Student: The target is a bacterial CoA-binding domain-containing protein, possibly just one domain of it: MERNKLIAVVGVSENPDKTGFKIFTDLLRAGFKVVAIGIRSGTVAGKPIYKSLKDLPVKPDMILTVVPPAGTDKIVDDAIYLGIKEVWMQPGSQSETAVQKAKAAEMKVTESGCFMLIHGIW

The starting binder is a nanobody: QVQLVESGGGLVQAGGSLRLSCAASGLTFRDSLMAWFRRAPGKEREFVAAIFVLYDAEYYADSVKGRFTISRDHAKNTVSLQMNSLRPEDTAVYYCAAVRLRPRLEPRSERTYDYWGQGTRVTVSA

Computed backbone of the complex, before any changes:
């Protein structure tokens, strides 16, 4: 069921030692439908890295944040503007401000727990 | 030059199945949004299904959900529409459509698509 959602992973780079790279590639290997958002353009596992949610050709069902809390604030603003309905904040990316804004916009918010652990990927 | 060619149309009894195919040339399917639309007699062309090939993200009209499946063939640069549990109201000319990926495409709008095939006729008898 969750594997049918299109997930935008926010915080992806080409560096294989970074958490964003690991999460993106492990989700892809596990059969999830994923798009990559990061500060710099590039490719990971043959998929482009987009610099903004606004650049995506299709609206994702959920965003998964793998960035510091300030990055989560900014990305949630974009998600609300684009009408994205769900955000999952990975450990270390939670922002109380972002949670309040997302809930006020009627988004589903997950602000605790690791998506990878809960889905048995890690 | 982009060409889209549909095949697989025909006459089928209600409750039956049919598989349509769309072959493309001059277009890299991997970097495209591909769709099927249909036009029934006396009606405007309407959305049936679409796929963002790169992401395997699929979209369906409510009237076909659970009965139709859009898919791709990695080896052949083709997109297919498997149509099951066919009804007389599925009778239409079915068109393949495509557009190269760009920001904020609307998969359900026929205005999204730059390239169109000539169509293949599907007739579903009672």
């Amino acid at each position: 069921m969750e594997r049918n959602k299109l997930i935008a992973v926010v915080g992806v780079s080409e560096n294989p030692d970074k958490t964003g790279f690991k999460i993106f590639t492990d989700l892809l290997r596990a059969g999830f439908k994923v798009v990559a958002i990061g500060i710099r353009s590039g490719t990971v596992a043959g998929k482009p890295i987009y610099k903004s949610l606004k650049d995506l050709p299709v609206k994702p069902d959920m965003i998964l944040t793998v960035v510091p809390p300030a990055g989560t604030d900014k990305i949630v603003d974009d998600a609300i503007y684009l009408g994205i309905k769900e955000v999952w904040m990975q450990p270390g990316s939670q922002s109380e401000t972002a949670v309040q804004k997302a809930k006020a916009a009627e988004m589903k918010v997950t602000e605790s727990g690791c998506f990878m652990l809960i889905h048995g990927i890690w | 030059q982009v060409q889209l060619v549909e095949s697989g149309g025909g006459l089928v009894q209600a409750g039956g199945s049919l598989r349509l195919s769309c072959a493309a040339s001059g277009l890299t399917f991997r970097d495209s949004l591909m769709a099927w639309f249909r036009r029934a007699p006396g009606k405007e062309r309407e959305f049936v299904a679409a796929i963002f090939v790169l992401y395997d993200a699929e979209y369906y009209a409510d009237s076909v959900k659970g009965r139709f499946t859009i898919s791709r063939d990695h080896a052949k640069n083709t997109v297919s529409l498997q149509m099951n549990s066919l009804r007389p109201e599925d009778t239409a000319v079915y068109y393949c459509a495509a557009v190269r990926l760009r920001p904020r495409l609307e998969p359900r709008s026929e205005r999204t698509y730059d390239y169109w095939g000539q169509g293949t006729r599907v007739t579903v008898s009672a």

How does it sit on the target?

Tutor: The structures and outcomes here may be plausible, but all are computed, not measured. Numbering runs sequentially along each chain, without an antibody scheme.

In the binder's CDR2 loop, Phe52 rests on target Pro57 and Val58, Leu54 lies against target Lys47 and Pro48, and Tyr59 meets target Val58. Binder Tyr55 touches target Val35 and hydrogen-bonds to target Tyr50, while binder Asp56 has a backbone hydrogen bond to target Lys33. CDR3 follows the target loop from Asp55 to Pro57, pairing backbone with backbone. From CDR1, Arg30 hydrogen-bonds to the backbone of target Gly46, near the similarly charged target Lys47.

Student: Taking that as the parent, what does the swap P103F do? Binder Pro103 rests against target Asp55.

Tutor: The mutant scores far below the parent, and no reliable bound arrangement emerges. A large aromatic ring may be hard to accommodate beside this target loop, though there are no contacts to confirm that.

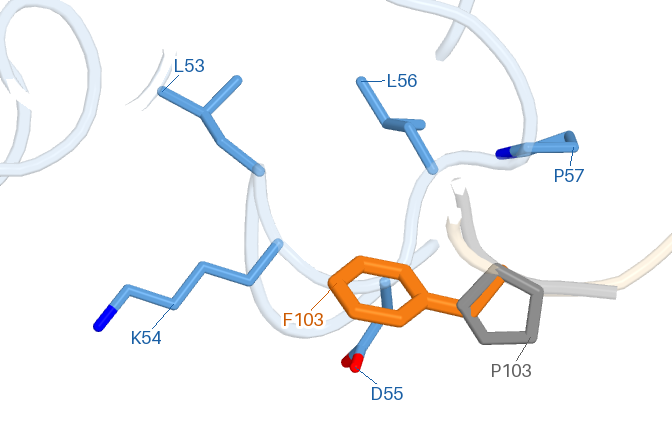
P103F laid onto the parent's pose, with the old side chain gray, the new one orange and target Leu53 through Pro57 blue. Only one of the repeated predictions is pictured each time, with dashes for its possible hydrogen bonds; the text follows the consensus of the predictions, so the two can differ.

Student: What about L54Y? Binder Leu54 touches target Lys47 and Pro48, with a backbone hydrogen bond to the lysine.

Tutor: That is predicted to be severely damaging. The nanobody can no longer be placed with confidence. Tyrosine is longer and more rigid than leucine, so it probably fits this surface poorly.

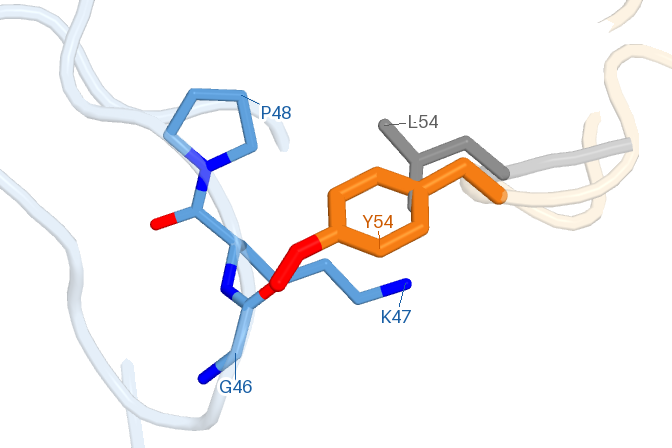
L54Y beside target Gly46, Lys47 and Pro48.

Student: Back at binder Pro103, against target Asp55, how does P103K fare?

Tutor: It is predicted to be tolerated, scoring about level with the parent, which stays. Lysine still leans on target Asp55, but no salt bridge appears. The proline ring seems dispensable, and a flexible chain may adapt where phenylalanine cannot.

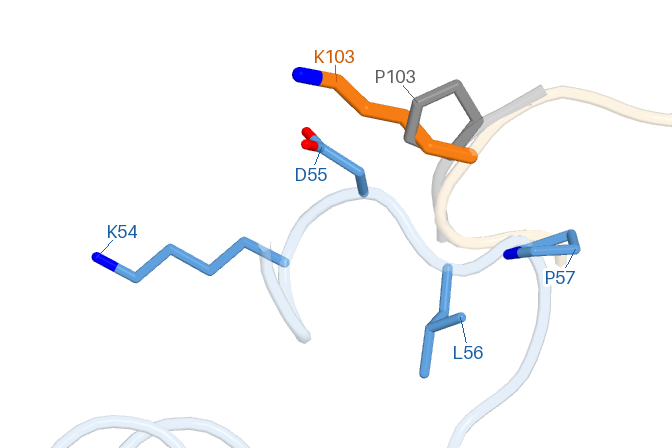
P103K with target Lys54, Asp55, Leu56 and Pro57.

Student: Binder Leu105 shares a main-chain hydrogen bond with target Pro57. What happens with L105F?

Tutor: By the score, it is greatly inferior. No dependable pose is found. Although the original bond involves only backbone atoms, a bulkier side chain could keep CDR3 from lining up to make it.

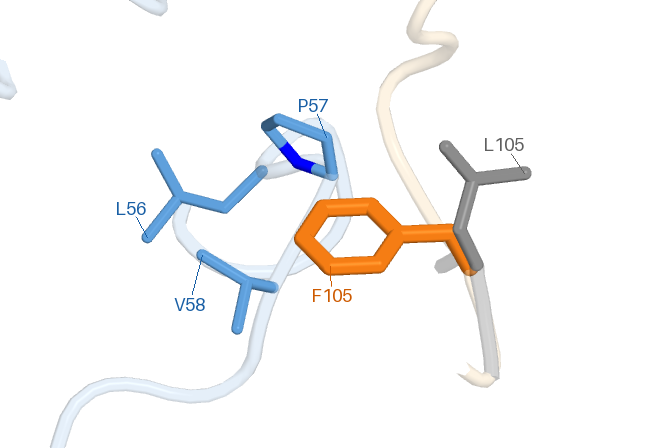
L105F overlaid on the parent's pose, near target Leu56, Pro57 and Val58.

Student: Its neighbour Arg104 pairs its backbone with that of target Leu56. What does R104M do?

Tutor: This mutant scores above the parent and takes its place. Met104 makes backbone hydrogen bonds with both target Leu56 and Pro57, and lies against target Lys59. Elsewhere, binder Tyr55 gains contact with target Val34 and Lys47 but loses its bond to target Tyr50. An uncharged, flexible chain probably suits the lysine's hydrocarbon stem better than another positive charge does.

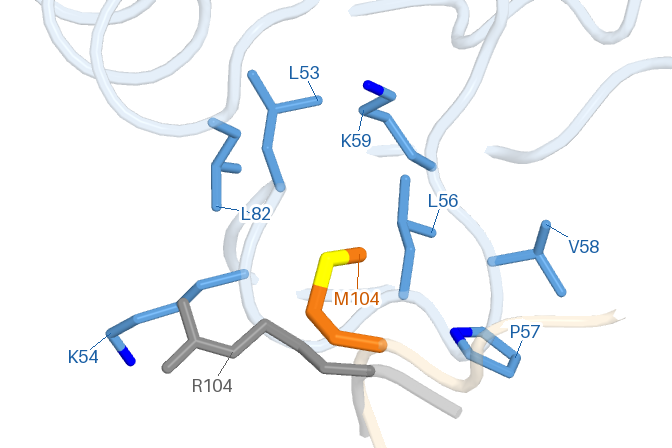
R104M among target residues including Lys54, Leu56, Pro57 and Lys59.

Student: With Met104 bonded to target Leu56 and Pro57 and touching target Lys59, what about M104E?

Tutor: The swap is predicted to be damaging, so methionine stays. Of those contacts, glutamate keeps only the bond to target Leu56. Binder Tyr55 regains target Tyr50 and leaves target Val34. Since both charged residues trail methionine, the position seems to prefer nonpolar packing, even with a lysine nearby.

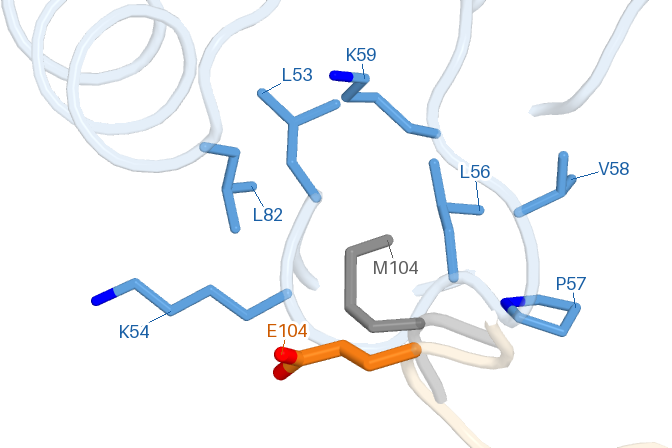
M104E with target Leu56, Pro57, Lys59 and their neighbours.

Student: How does L105D go, at the leucine whose backbone bonds to target Pro57?

Tutor: It falls far below the parent in score, and its placement on the target is uncertain. Aspartate is small, so excess bulk cannot be the whole story here. Leucine's hydrophobic character may help hold the loop in shape.

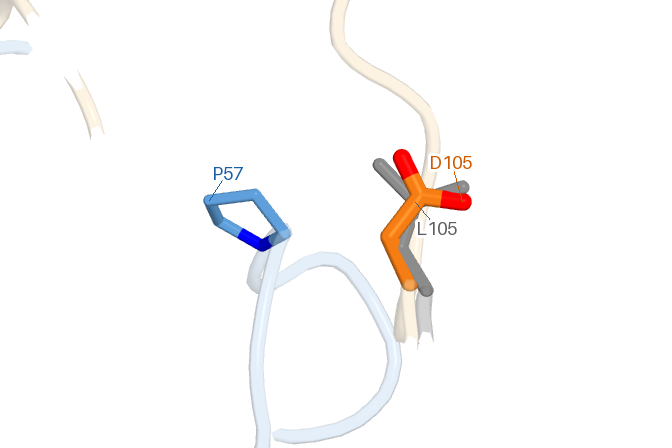
L105D next to target Pro57.

Student: In this parent, binder Leu54 touches target Pro48 and has its backbone bond to target Lys47. What of L54Q?

Tutor: The mutant is inferior by a wide margin in the score. Glutamine preserves the hydrogen bond but loses the contact with target Pro48. Taken with tyrosine, this suggests that the proline ring is best met by a nonpolar side chain of moderate size.

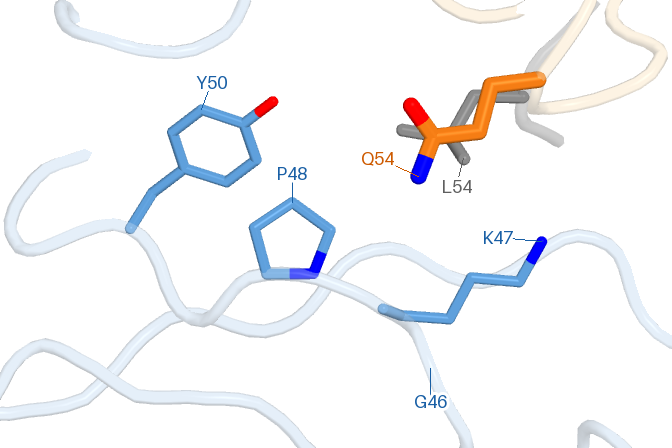
L54Q with target Gly46, Lys47, Pro48 and Tyr50.

Student: Binder Pro107, in CDR3, sits against target Val58. What comes of P107I?

Tutor: It scores below the parent. Isoleucine still meets target Val58. Binder Ala57 and Tyr59 now touch target Lys33, and binder Met104 reaches target Pro60, but binder Asp56 loses its backbone bond to target Lys33. Proline's stiffness may help set the interface geometry, and added contacts need not make up for disturbing it.

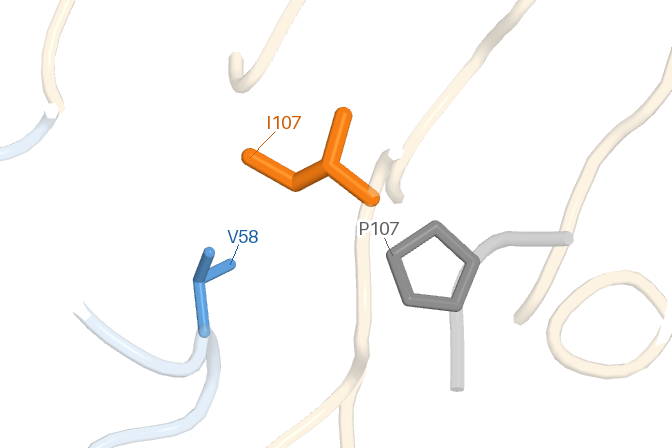
P107I beside target Val58.

Student: Binder Glu58, in CDR2, has no consistent contact with the target. What does E58T do?

Tutor: It is predicted to be advantageous, making E58T/R104M the parent. Threonine has no lasting contact either, so any effect looks indirect. Binder Asp56 gains a salt bridge with target Lys33, and binder Tyr55 recovers its hydrogen bond to target Tyr50 while slipping off target Val34 and Lys47. Removing a nearby negative charge may let CDR2 settle differently.

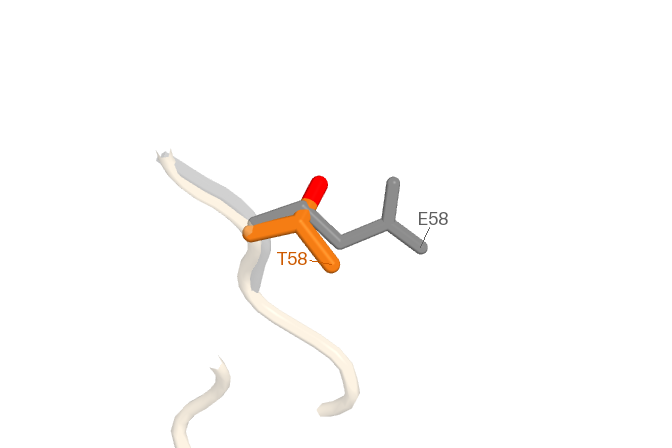
E58T, with no target residue near enough to be drawn.

Student: And A57V, where binder Ala57 lies against target Leu6?

Tutor: That mutant is inferior by the score. Valine keeps the contact, but binder Asp56 stops packing against target Lys33, and binder Arg30 loses its bond to target Gly46. The extra methyl groups perhaps nudge the neighbouring loops out of position.

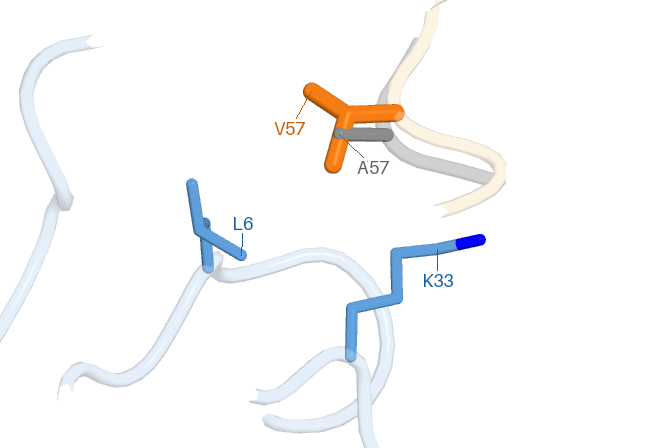
A57V with target Leu6 and Lys33.

Student: Binder Tyr59 now only grazes target Leu6 and Val58. How does Y59F compare?

Tutor: It scores below the parent. Phenylalanine settles onto target Val58, yet the bond from binder Arg30 to target Gly46 disappears. The contacts do not explain why removing the hydroxyl should have that effect.

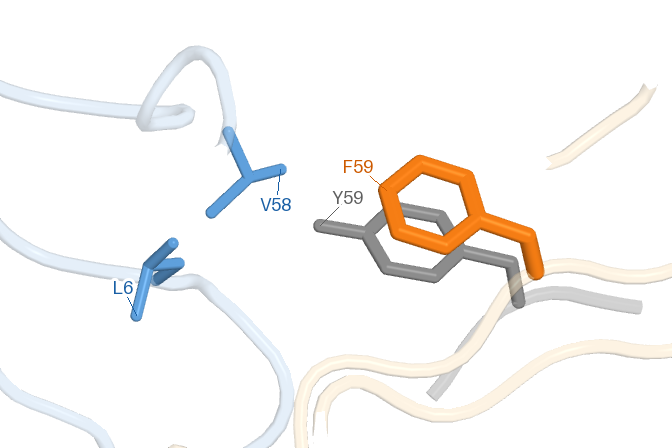
Y59F near target Leu6 and Val58.

Student: Binder Phe52 covers target Pro57 and Val58. What happens with F52V?

Tutor: By the score, this mutant is far superior, and it becomes the parent. Valine touches only Val58 of that pair, but binder Met104 gains contact with target Lys54, and binder Pro107 with target Val58. The ring may have been acting as a wedge, with the smaller hydrophobic side chain letting CDR3 close in.

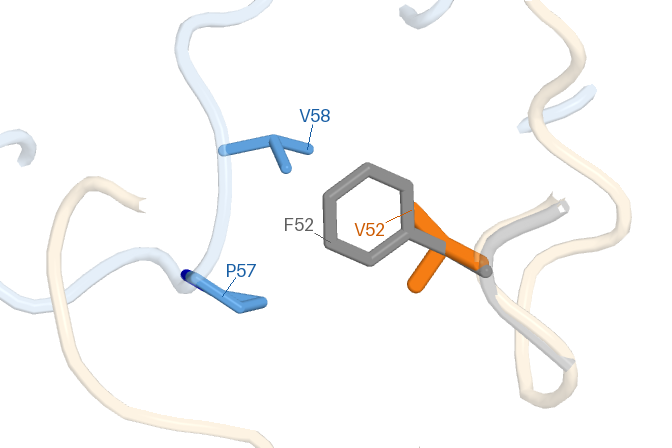
F52V beside target Pro57 and Val58.

Student: Binder Arg102 just brushes target Leu56 and Pro57. What about R102K?

Tutor: The score is essentially unchanged, and the parent keeps arginine. Lysine makes the same faint contacts, as seems reasonable for an exchange of long, positive side chains at the edge of an interface.

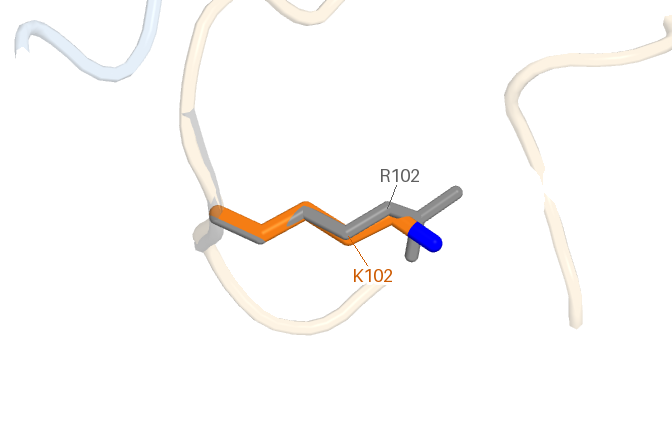
R102K, with no target residue within drawing range.

Student: What does L105V do, given the backbone bond between binder Leu105 and target Pro57?

Tutor: It is predicted to be highly damaging. The bond survives, and binder Met104 even picks up target Leu82, so the contacts leave the drop unexplained. Hydrophobicity alone appears insufficient. Valine is shorter and branches closer to the backbone, which may support the loop less well.

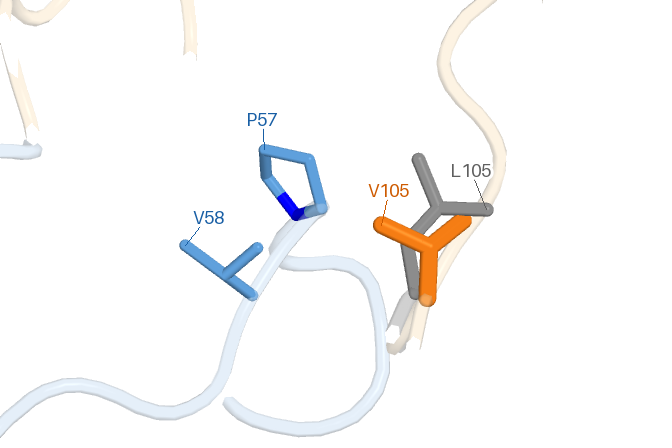
L105V with target Pro57 and Val58.

Student: And L105W, replacing that same leucine bonded to target Pro57?

Tutor: Tryptophan scores far below the parent and yields no trustworthy pose. With aromatic, charged and shorter replacements all faring badly, the position probably depends on both leucine's shape and its nonpolar character.

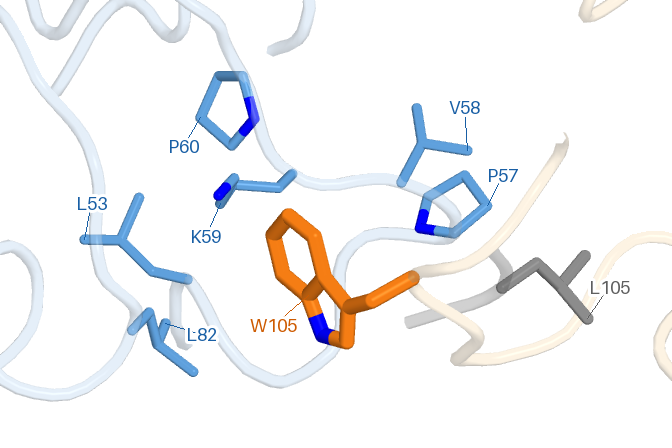
L105W laid onto the parent's pose, among target residues including Pro57, Val58, Lys59 and Pro60.

Student: Which design ranks highest overall?

Tutor: F52V/E58T/R104M, which scores far above the starting design and has a confidently predicted interface. Its sequence is: QVQLVESGGGLVQAGGSLRLSCAASGLTFRDSLMAWFRRAPGKEREFVAAIVVLYDATYYADSVKGRFTISRDHAKNTVSLQMNSLRPEDTAVYYCAAVRLRPMLEPRSERTYDYWGQGTRVTVSA

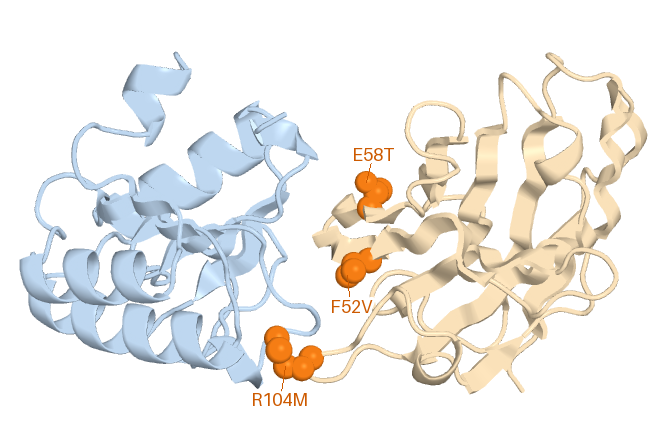
The whole final complex, with the target pale blue, the binder pale orange and the side chains changed by F52V/E58T/R104M as orange spheres.

Student: So what does this target want from a binder?

Tutor: The predictions favor a close fit around the target stretch from Lys54 to Lys59. In CDR3, that means backbone hydrogen bonds from positions 104 and 105, with flexible, uncharged methionine at the first and leucine at the second. Binder Leu101 and Pro107 flank them, resting on target Pro57 and Val58 respectively.

In CDR2, they favor compact valine at 52, leucine at 54 against target Lys47, and small alanine at 57 against target Leu6. Threonine is preferred to glutamate at binder position 58, and tyrosine to phenylalanine at 59. The polar links run from binder Tyr55 to target Tyr50, from binder Asp56 to target Lys33, and from CDR1 Arg30 to target Gly46.

Lysine is predicted to be tolerated at binder positions 102 and 103. The changes to avoid are aromatic rings at 52, 54, 103 or 105, charges at 104 or 105, glutamine at 54, valine at 57 or 105, and isoleucine at 107. In these models, a side chain that fits counts for more than a bigger one.